The target was a nuclear transport factor 2 family protein from Paludibacterium sp.

Target sequence: MARQINGAVKVARAYFEAMANKDVAGVLALAAEQVTCDSPAGSLSGVQAYRGFHEGFARMLEKLTLQALFGDEERAVIVYRADTLPVKGGYVTEHLTVRAGKIVADQFIYDAAPYAAYLAALPQR

Starting nanobody, numbered sequentially: EVQLVESGGGVVQPGGSLRLSCVASRIIVRLSWMAWYRQTPGNQRDWLATIFAFGWKSYADSVKGRFTVSRDNAKNTVYLQMNSLRPEDTALYYCRDEIRGYWGQGTLVTVSS

Predicted complex (target, then binder):
């Protein structure tokens, strides 16, 4: 039995395109009010905190390059490379959970060590 | 173990200002998402503000424009500057380390007319 493109894959594609274009409003339009986000640097809950994260990411982002996108009706996995101020060409995976056409959970999976090293090298003030 | 100690609470009149401090130990605040919450009796803790590792900030609509989160990395301290205080801001205020979910003990802010 063949799988067809489903709801979470369509949401994930629109999400990736919005994020790659630094369209934070477009990202938030795809997020539930109570969205959660987990990452190596911390966790957050709620669309207002999620906006803050994506505004920050957009400021340091130079380019995203899509590598793979898989999923079904409720979940999607996006693999991409991110060129950011601290780290060029780093792989990022996002595991998205989608309910009723909205992202309810976003799990970031990436190597945090280069980002931590960059932050540790910054002036203390 | 992580410890977070809030201070700076007190009694203030409406329209007044207070600065809360959260001194952290056993974590490095520059590397962590750090947040402020508040709680009134009988209610869950409400998220107010987050400062992310790279320094940008996020606020709940209820405090945006009045409250500012900041940090001093050399002192391993996070701050909440609260301006234009209102009676409804009366609450116990907590800081939180968002990597491990540790809470401080809280500092009481009372805004009374």
């Amino acid at each position: 039995m063949a799988r067809q493109i489903n709801g979470a894959v369509k949401v994930a594609r629109a999400y990736f395109e919005a994020m790659a274009n630094k369209d934070v409003a477009g990202v938030l339009a795809l997020a539930a009010e109570q969205v959660t986000c987990d990452s190596p640097a911390g966790s957050l809950s709620g669309v207002q905190a999620y906006r803050g994260f994506h505004e920050g990411f957009a400021r340091m982002l130079e380019k995203l390059t899509l590598q793979a996108l898989f999923g079904d009706e409720e979940r999607a996995v996006i693999v991409y490379r991110a060129d950011t101020l601290p780290v060029k060409g780093g792989y990022v995976t996002e595991h998205l959970t989608v309910r009723a056409g909205k992202i309810v959970a976003d799990q970031f999976i990436y190597d945090a060590a280069p980002y931590a090293a960059y932050l540790a090298a910054l002036p203390q003030r | 173990e992580v410890q977070l100690v809030e201070s700076g609470g007190g009694v203030v009149q409406p329209g007044g200002s207070l600065r809360l401090s959260c001194v952290a130990s056993r974590i490095i605040v520059r590397l962590s998402w750090m947040a402020w919450y508040r709680q009134t009796p009988g209610n869950q803790r409400d998220w107010l503000a987050t400062i992310f590792a790279f320094g940008w900030k996020s606020y709940a609509d209820s405090v945006k424009g009045r409250f500012t989160v900041s940090r001093d990395n050399a002192k391993n301290t996070v701050y909440l500057q609260m301006n234009s205080l209102r009676p409804e801001d009366t609450a116990l205020y907590y800081c939180r380390d968002e990597i491990r979910g540790y809470w401080g003990q809280g500092t009481l802010v009372t805004v009374s007319s």

All structures and binding effects described here were computed, not measured.

## Positions 30, 56 and 99

The first variant put tryptophan in place of the binder's Arg30, glutamate in place of Trp56 and phenylalanine in place of Ile99. Arg30 had hydrogen-bonded to the target backbone at Leu119 and Leu122, Trp56 had rested on Gly56, Arg59 and Met60, and Ile99 had touched Ala41.

For this variant, the predicted strength of binding shrank sharply, and no reliable pose emerged. Losing either the arginine's hydrogen bonds or the tryptophan's broad face could have been costly, but the effects were inseparable.

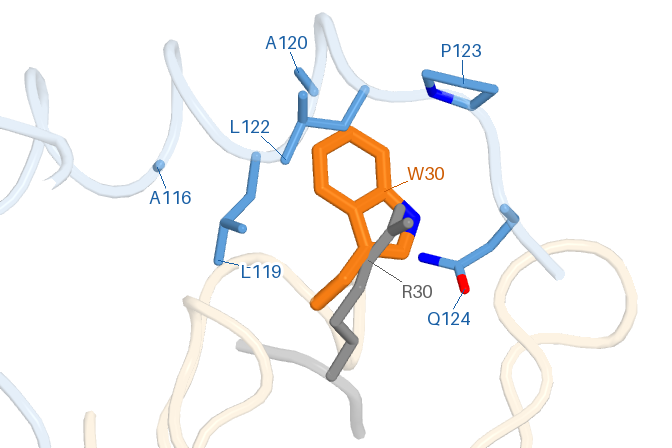
Tryptophan (orange) in place of Arg30 (gray), near target residues (blue) including Leu119, Leu122 and Pro123. Only one of the repeated predictions is pictured each time, with dashes for its possible hydrogen bonds; the text follows the consensus of the predictions, so the two can differ.

## Position 33

Tyrosine was tried in place of Trp33 in CDR1. The tryptophan had covered the target's Ser39, Ala41 through Leu44, and Phe53, with a backbone hydrogen bond to Ala41.

Introducing tyrosine greatly lowered the predicted affinity and left the binder's placement uncertain. In this sequence context, the smaller ring may have been insufficient to anchor the loop.

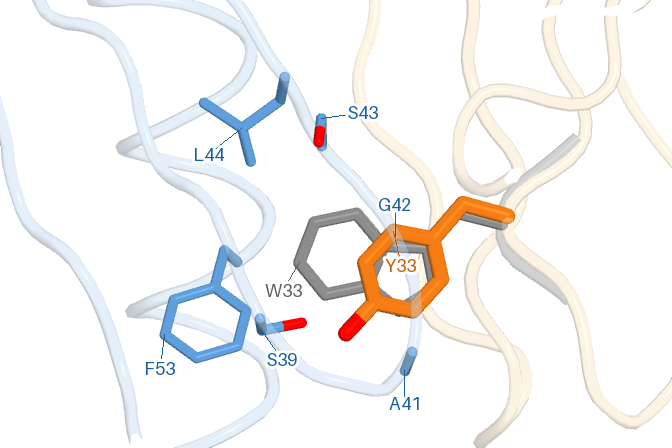
Tyrosine in place of Trp33, overlaid on the earlier pose by target Ser39, Leu44 and Phe53.

## Positions 31, 32 and 52

This variant had asparagine in place of Leu31, arginine in place of Ser32 and glutamate in place of Phe52. Leu31 had met the target's Ala116 and Leu119, Ser32 had grazed Ala41, and Phe52 had lain against Leu44, Gly52 and Phe53.

Against the target, the combination made for a much worse predicted binder, with no dependable pose. Polar groups facing two hydrophobic patches probably gave up water with little in return.

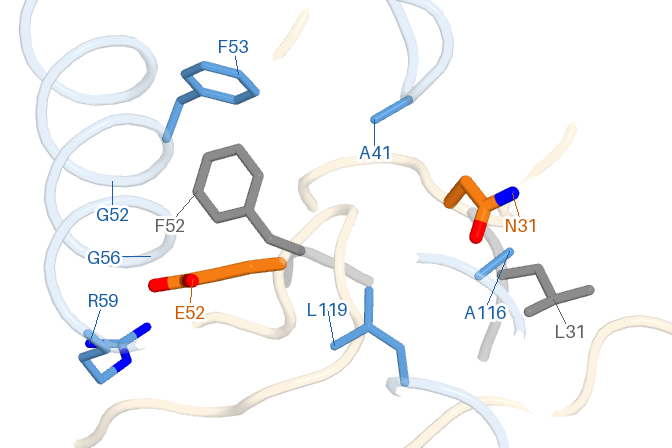
Glutamate in place of Phe52 and asparagine in place of Leu31, with target Phe53, Ala116 and Leu119.

## Positions 30, 54 and 58

Lysine went in place of Arg30, tyrosine in place of Phe54 and asparagine in place of Ser58. Arg30 and Ser58 had hydrogen-bonded to the target backbone, the latter at Gln48. Phe54 had nestled among the target's Met60, Pro86, Tyr115, Tyr118 and Leu119.

Computed binding weakened greatly, and the complex could not be modelled with confidence. Conservative substitutions can still matter: lysine offers fewer hydrogen-bond donors, and tyrosine might have buried an unpaired hydroxyl. Neither was tested alone.

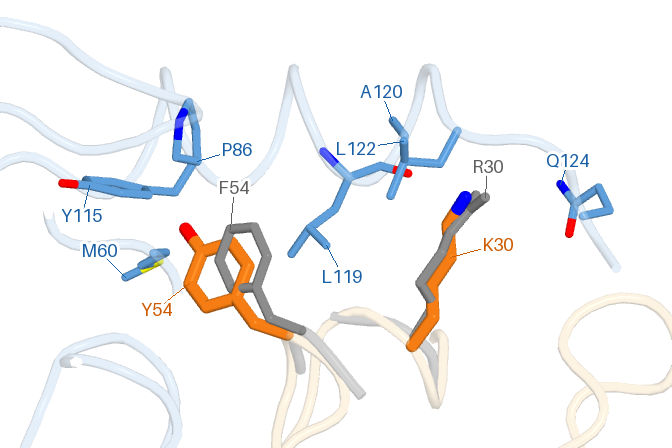
Tyrosine in place of Phe54 and lysine in place of Arg30, overlaid on the earlier pose near target Met60, Pro86 and Leu119.

## Positions 32, 53 and 99

The next variant carried tyrosine in place of Ser32, proline in place of Ala53 and serine in place of Ile99. Ser32 and Ala53 had only brushed the target's Ala41 and Leu119, respectively, while Ile99 had pressed on Ala41.

Introducing these substitutions raised the predicted affinity, and the variant became the running best. Tyr32 now leaned on Ala41, whereas Pro53 and Ser99 made only light contact. The ring may have taken over the isoleucine's role, and proline may have stiffened CDR2, though the credit could not be divided.

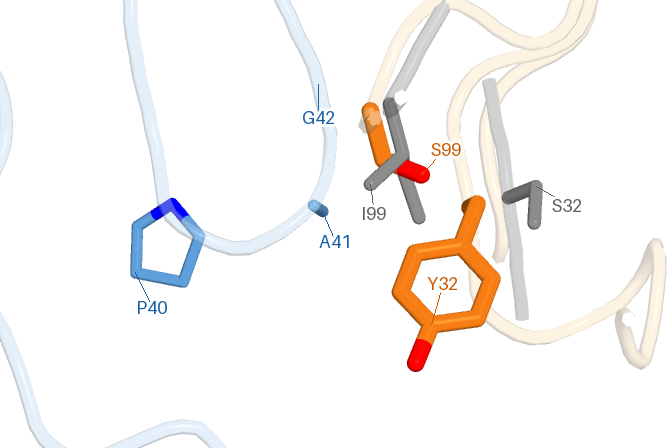
Serine in place of Ile99 and tyrosine in place of Ser32, beside target Pro40, Ala41 and Gly42.

## Position 31

Valine was tried in place of Leu31, which had contacted Ala116 and Leu119 on a target helix.

This made for a worse predicted binder than the running best. Val31 reached Ala116 but not Leu119. Although the binder's Pro53 settled against Leu119, its Phe54 lost the target's Tyr115. The shorter, beta-branched side chain probably fitted the helix less well.

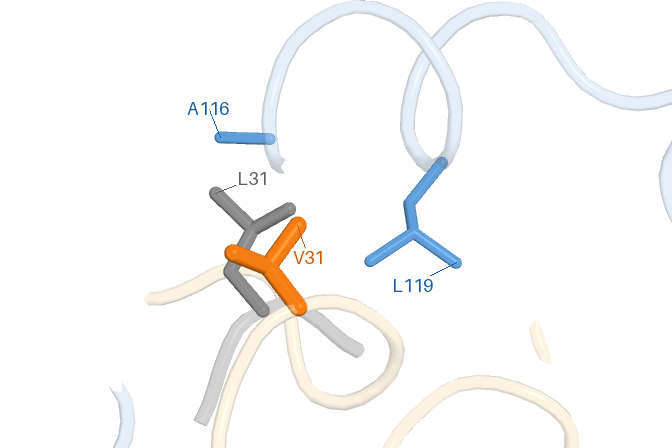
Valine in place of Leu31, opposite target Ala116 and Leu119.

## Position 33 revisited

Tyrosine in place of Trp33 was tried again, now alongside Tyr32, Pro53 and Ser99. The tryptophan had spanned the target's Ser39, Ala41 through Leu44, and Phe53.

For this variant, the predicted strength of binding grew, making it the running best. Tyr33 kept the backbone bond to Ala41 and the packing from Ala41 through Leu44, and added a hydrogen bond to Ser39. It relinquished the target's Phe53, which the binder's Trp56 picked up along with Phe57. Since the same substitution had failed earlier, its benefit evidently depended on context, perhaps on Tyr32 supporting the loop.

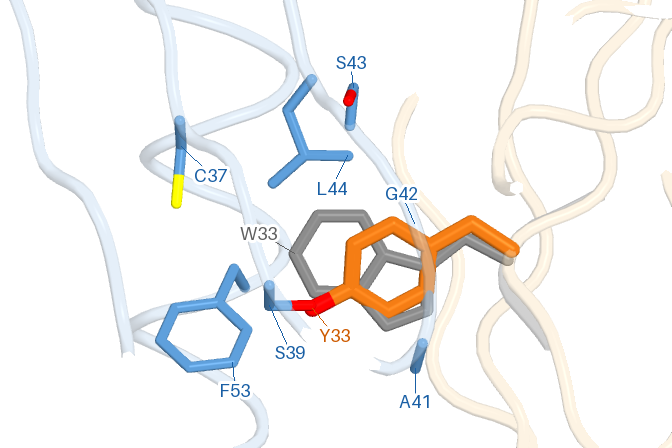
Tyrosine in place of Trp33, among target Ser39, Ala41, Leu44 and Phe53.

## Positions 31, 32 and 99

Serine went in place of Leu31, tryptophan in place of Tyr32 and asparagine in place of Ser99. Leu31 had packed against the target's Ala116 and Leu119 and Tyr32 against Ala41, while Ser99 had skimmed Ala41 and Gly42.

Introducing the trio sharply lowered the predicted affinity, and no credible pose remained. Given the valine result, losing leucine was a plausible cause, though the bulkier tryptophan might also have interfered.

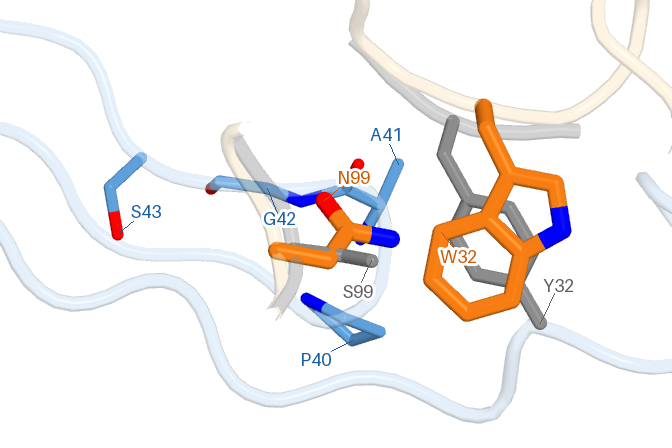
Asparagine in place of Ser99 and tryptophan in place of Tyr32, overlaid on the earlier pose at target Pro40 through Ser43.

## Positions 33, 50 and 98

This variant had methionine in place of Tyr33, arginine in place of Thr50 and isoleucine in place of Glu98. Tyr33 had hydrogen-bonded to the target's Ser39 and Ala41, Thr50 had grazed Leu44, and Glu98 had paired backbones with Ser43.

Together these made for a far worse predicted binder, whose position was unresolved. Methionine lacked tyrosine's ring and hydroxyl, and arginine may have crowded the target's Leu44, but neither explanation was isolated.

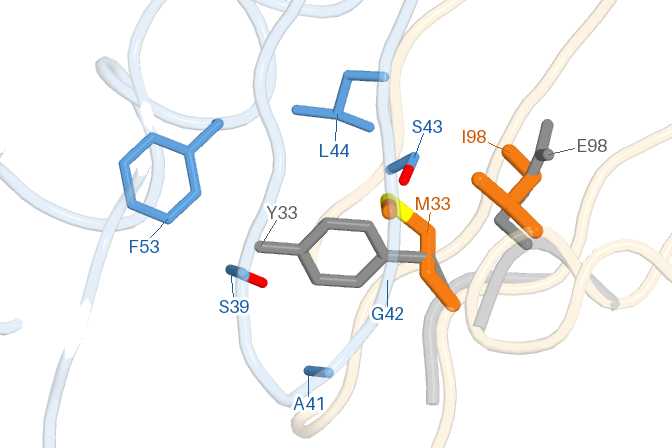
Methionine in place of Tyr33 and isoleucine in place of Glu98, overlaid on the earlier pose near target Ser39, Ser43 and Leu44.

## Position 52

Isoleucine was tried in place of Phe52 in CDR2, whose ring had bridged Leu44 on a target strand and Gly52 and Phe53 on a helix.

For the isoleucine variant, modelled binding shrank markedly. Ile52 retained only Phe53. The binder's Trp56 shifted from the target's Phe53 and Phe57 to Arg59, and Arg30 lost a hydrogen bond to the target's Pro123. Hydrophobicity alone seemed insufficient: glycine leaves a shallow surface on a helix that suits a flat ring.

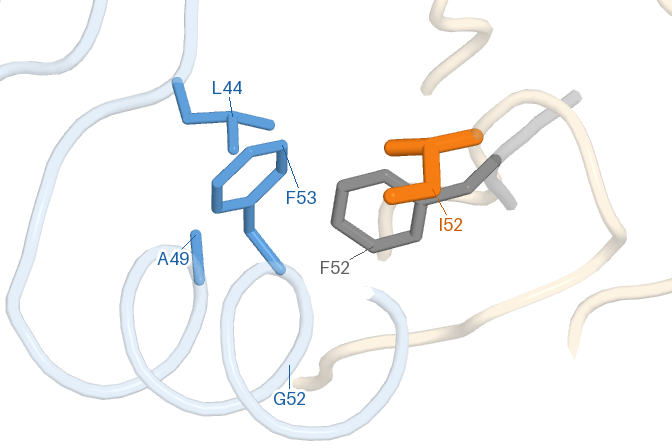
Isoleucine in place of Phe52, facing target Leu44, Gly52 and Phe53.

## Position 98

Asparagine went in place of Glu98 in CDR3, which had formed a backbone-to-backbone hydrogen bond with the target's Ser43.

Introducing asparagine lowered the predicted affinity. Asn98 kept that bond and added another to the Ser43 backbone, but the binder's Trp56 again exchanged the target's Phe53 and Phe57 for Arg59. The extra bond apparently did not repay the lost aromatic packing.

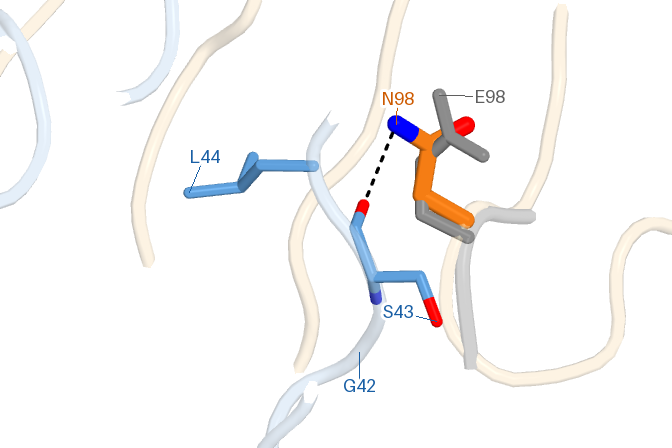
Asparagine in place of Glu98, alongside target Gly42, Ser43 and Leu44.

## Position 59

Methionine was tried in place of the binder's Tyr59, which had made only glancing contact with the target's Gln48.

Against the target, this made for an essentially unchanged predicted binder, and it was not carried forward. Met59 brushed Gln48 and Arg51, while the binder's Asp61 gained hydrogen bonds to Gln48 and a salt bridge with Arg51. Such peripheral polar contacts probably added little because water competes for them.

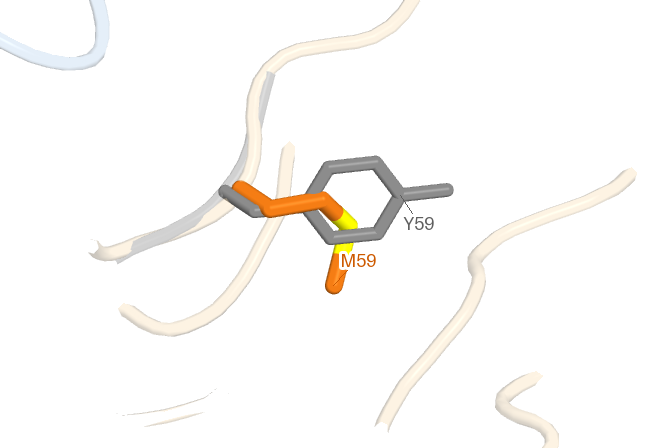
Methionine in place of Tyr59, with no target residue near enough to draw.

## Position 31 revisited

Isoleucine went in place of Leu31, the partner of the target's Ala116 and Leu119.

For this variant, the predicted strength of binding fell. Ile31 kept both partners, but the binder's Trp56 lost the target's Phe53, Phe57 and Met60 and gained Arg59. As with valine, branching near the backbone may have altered how the neighboring loops sat.

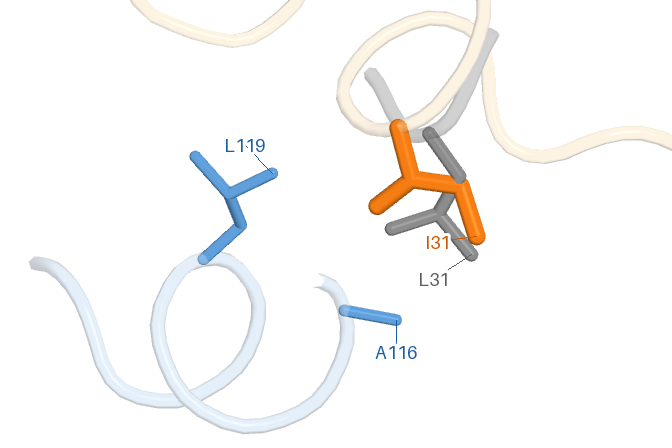
Isoleucine in place of Leu31, against target Ala116 and Leu119.

## Position 32

Leucine was tried in place of Tyr32, whose ring had rested on the target's Ala41.

Introducing leucine reduced the computed affinity. Leu32 scarcely reached Ala41, and the binder's Arg30 lost its hydrogen bond to the target's Pro123. This suggested that tyrosine both covered the target loop and steadied CDR1.

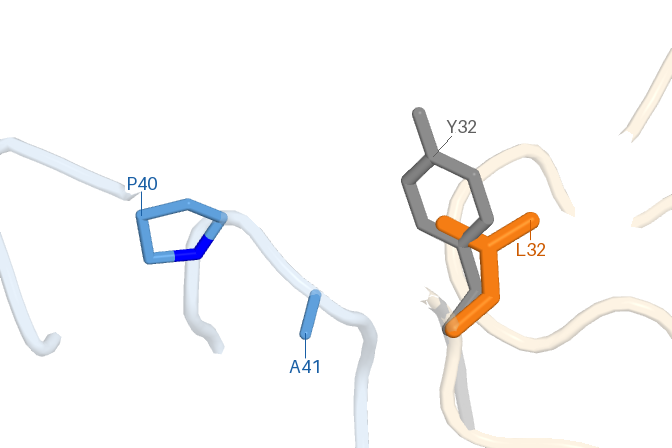
Leucine in place of Tyr32, near target Pro40 and Ala41.

## Position 99

Glutamine went in place of Ser99, which had lightly touched the target's Ala41 and Gly42.

This made for a predicted binder about equal to the running best, which was retained. Gln99 packed more closely on both residues, perhaps gaining only enough to offset the cost of ordering a flexible side chain.

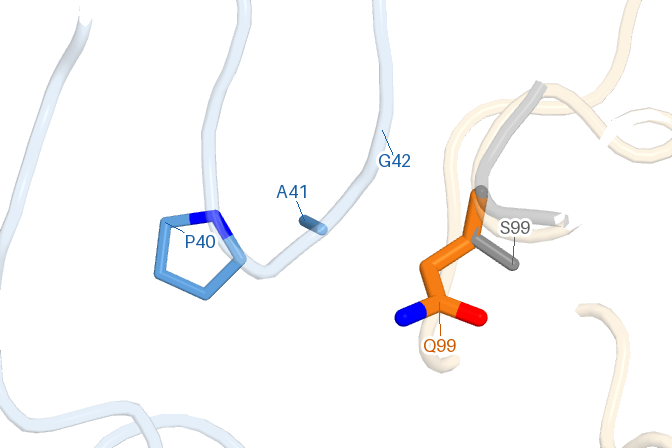
Glutamine in place of Ser99, next to target Ala41 and Gly42.

## Position 58

Alanine was tried in place of Ser58. The serine had originally hydrogen-bonded to the target's Gln48, but in the running best it merely grazed Gln48, Ala49 and Gly52.

For the alanine variant, the predicted strength of binding grew, and it became the running best. Ala58 made the same faint contacts, so these did not explain the gain. Removing a hydroxyl with no target partner may have eased the shedding of water.

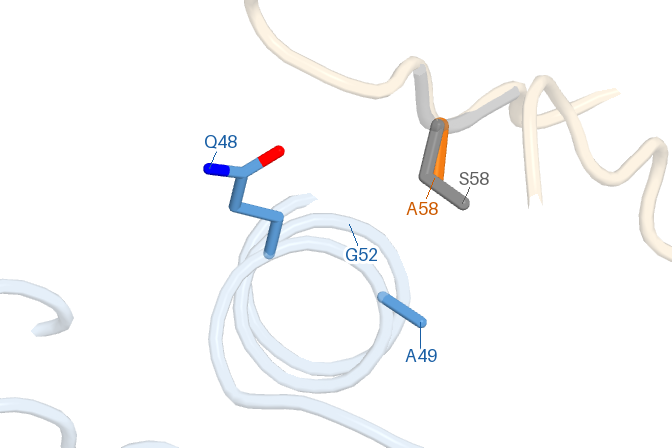
Alanine in place of Ser58, by target Gln48, Ala49 and Gly52.

## What the predictions favored

The best design overall carried Tyr32, Tyr33, Pro53, Ala58 and Ser99. It had a confidently modelled interface and was predicted to bind far better than the starting nanobody.

Final sequence: EVQLVESGGGVVQPGGSLRLSCVASRIIVRLYYMAWYRQTPGNQRDWLATIFPFGWKAYADSVKGRFTVSRDNAKNTVYLQMNSLRPEDTALYYCRDESRGYWGQGTLVTVSS

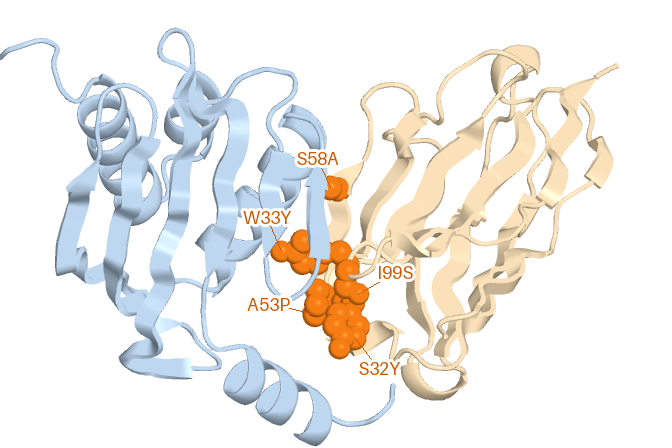
The final complex, with the target pale blue, the binder pale orange and the substituted side chains as orange spheres.

The predictions favored aromatic coverage of the target's hydrophobic surfaces: the binder's Phe52 across Leu44, Gly52 and Phe53, Phe54 among Met60, Pro86 and the Tyr115 to Leu119 helix, and Trp56 on Phe53 through Met60. Leucine was preferred at binder position 31, and tyrosine at 32 over the target's Ala41. Tyr33, bonding to the target's Ser39, was favored only once Tyr32, Pro53 and Ser99 were present.

The binder's Arg30 and Glu98 held the target backbone, and framework Trp47 rested on the target's Gln48 and Ala49, although only position 98 among these was varied alone. Small, nonpolar alanine suited binder position 58, while 59 and 99 tolerated change without gain.

The predictions disfavored beta-branched residues at binder positions 31 and 52, asparagine at 98, and combinations placing polar groups against the hydrophobic patches. Added hydrogen bonds did not appear worth having when the aromatic packing of Trp56 was lost.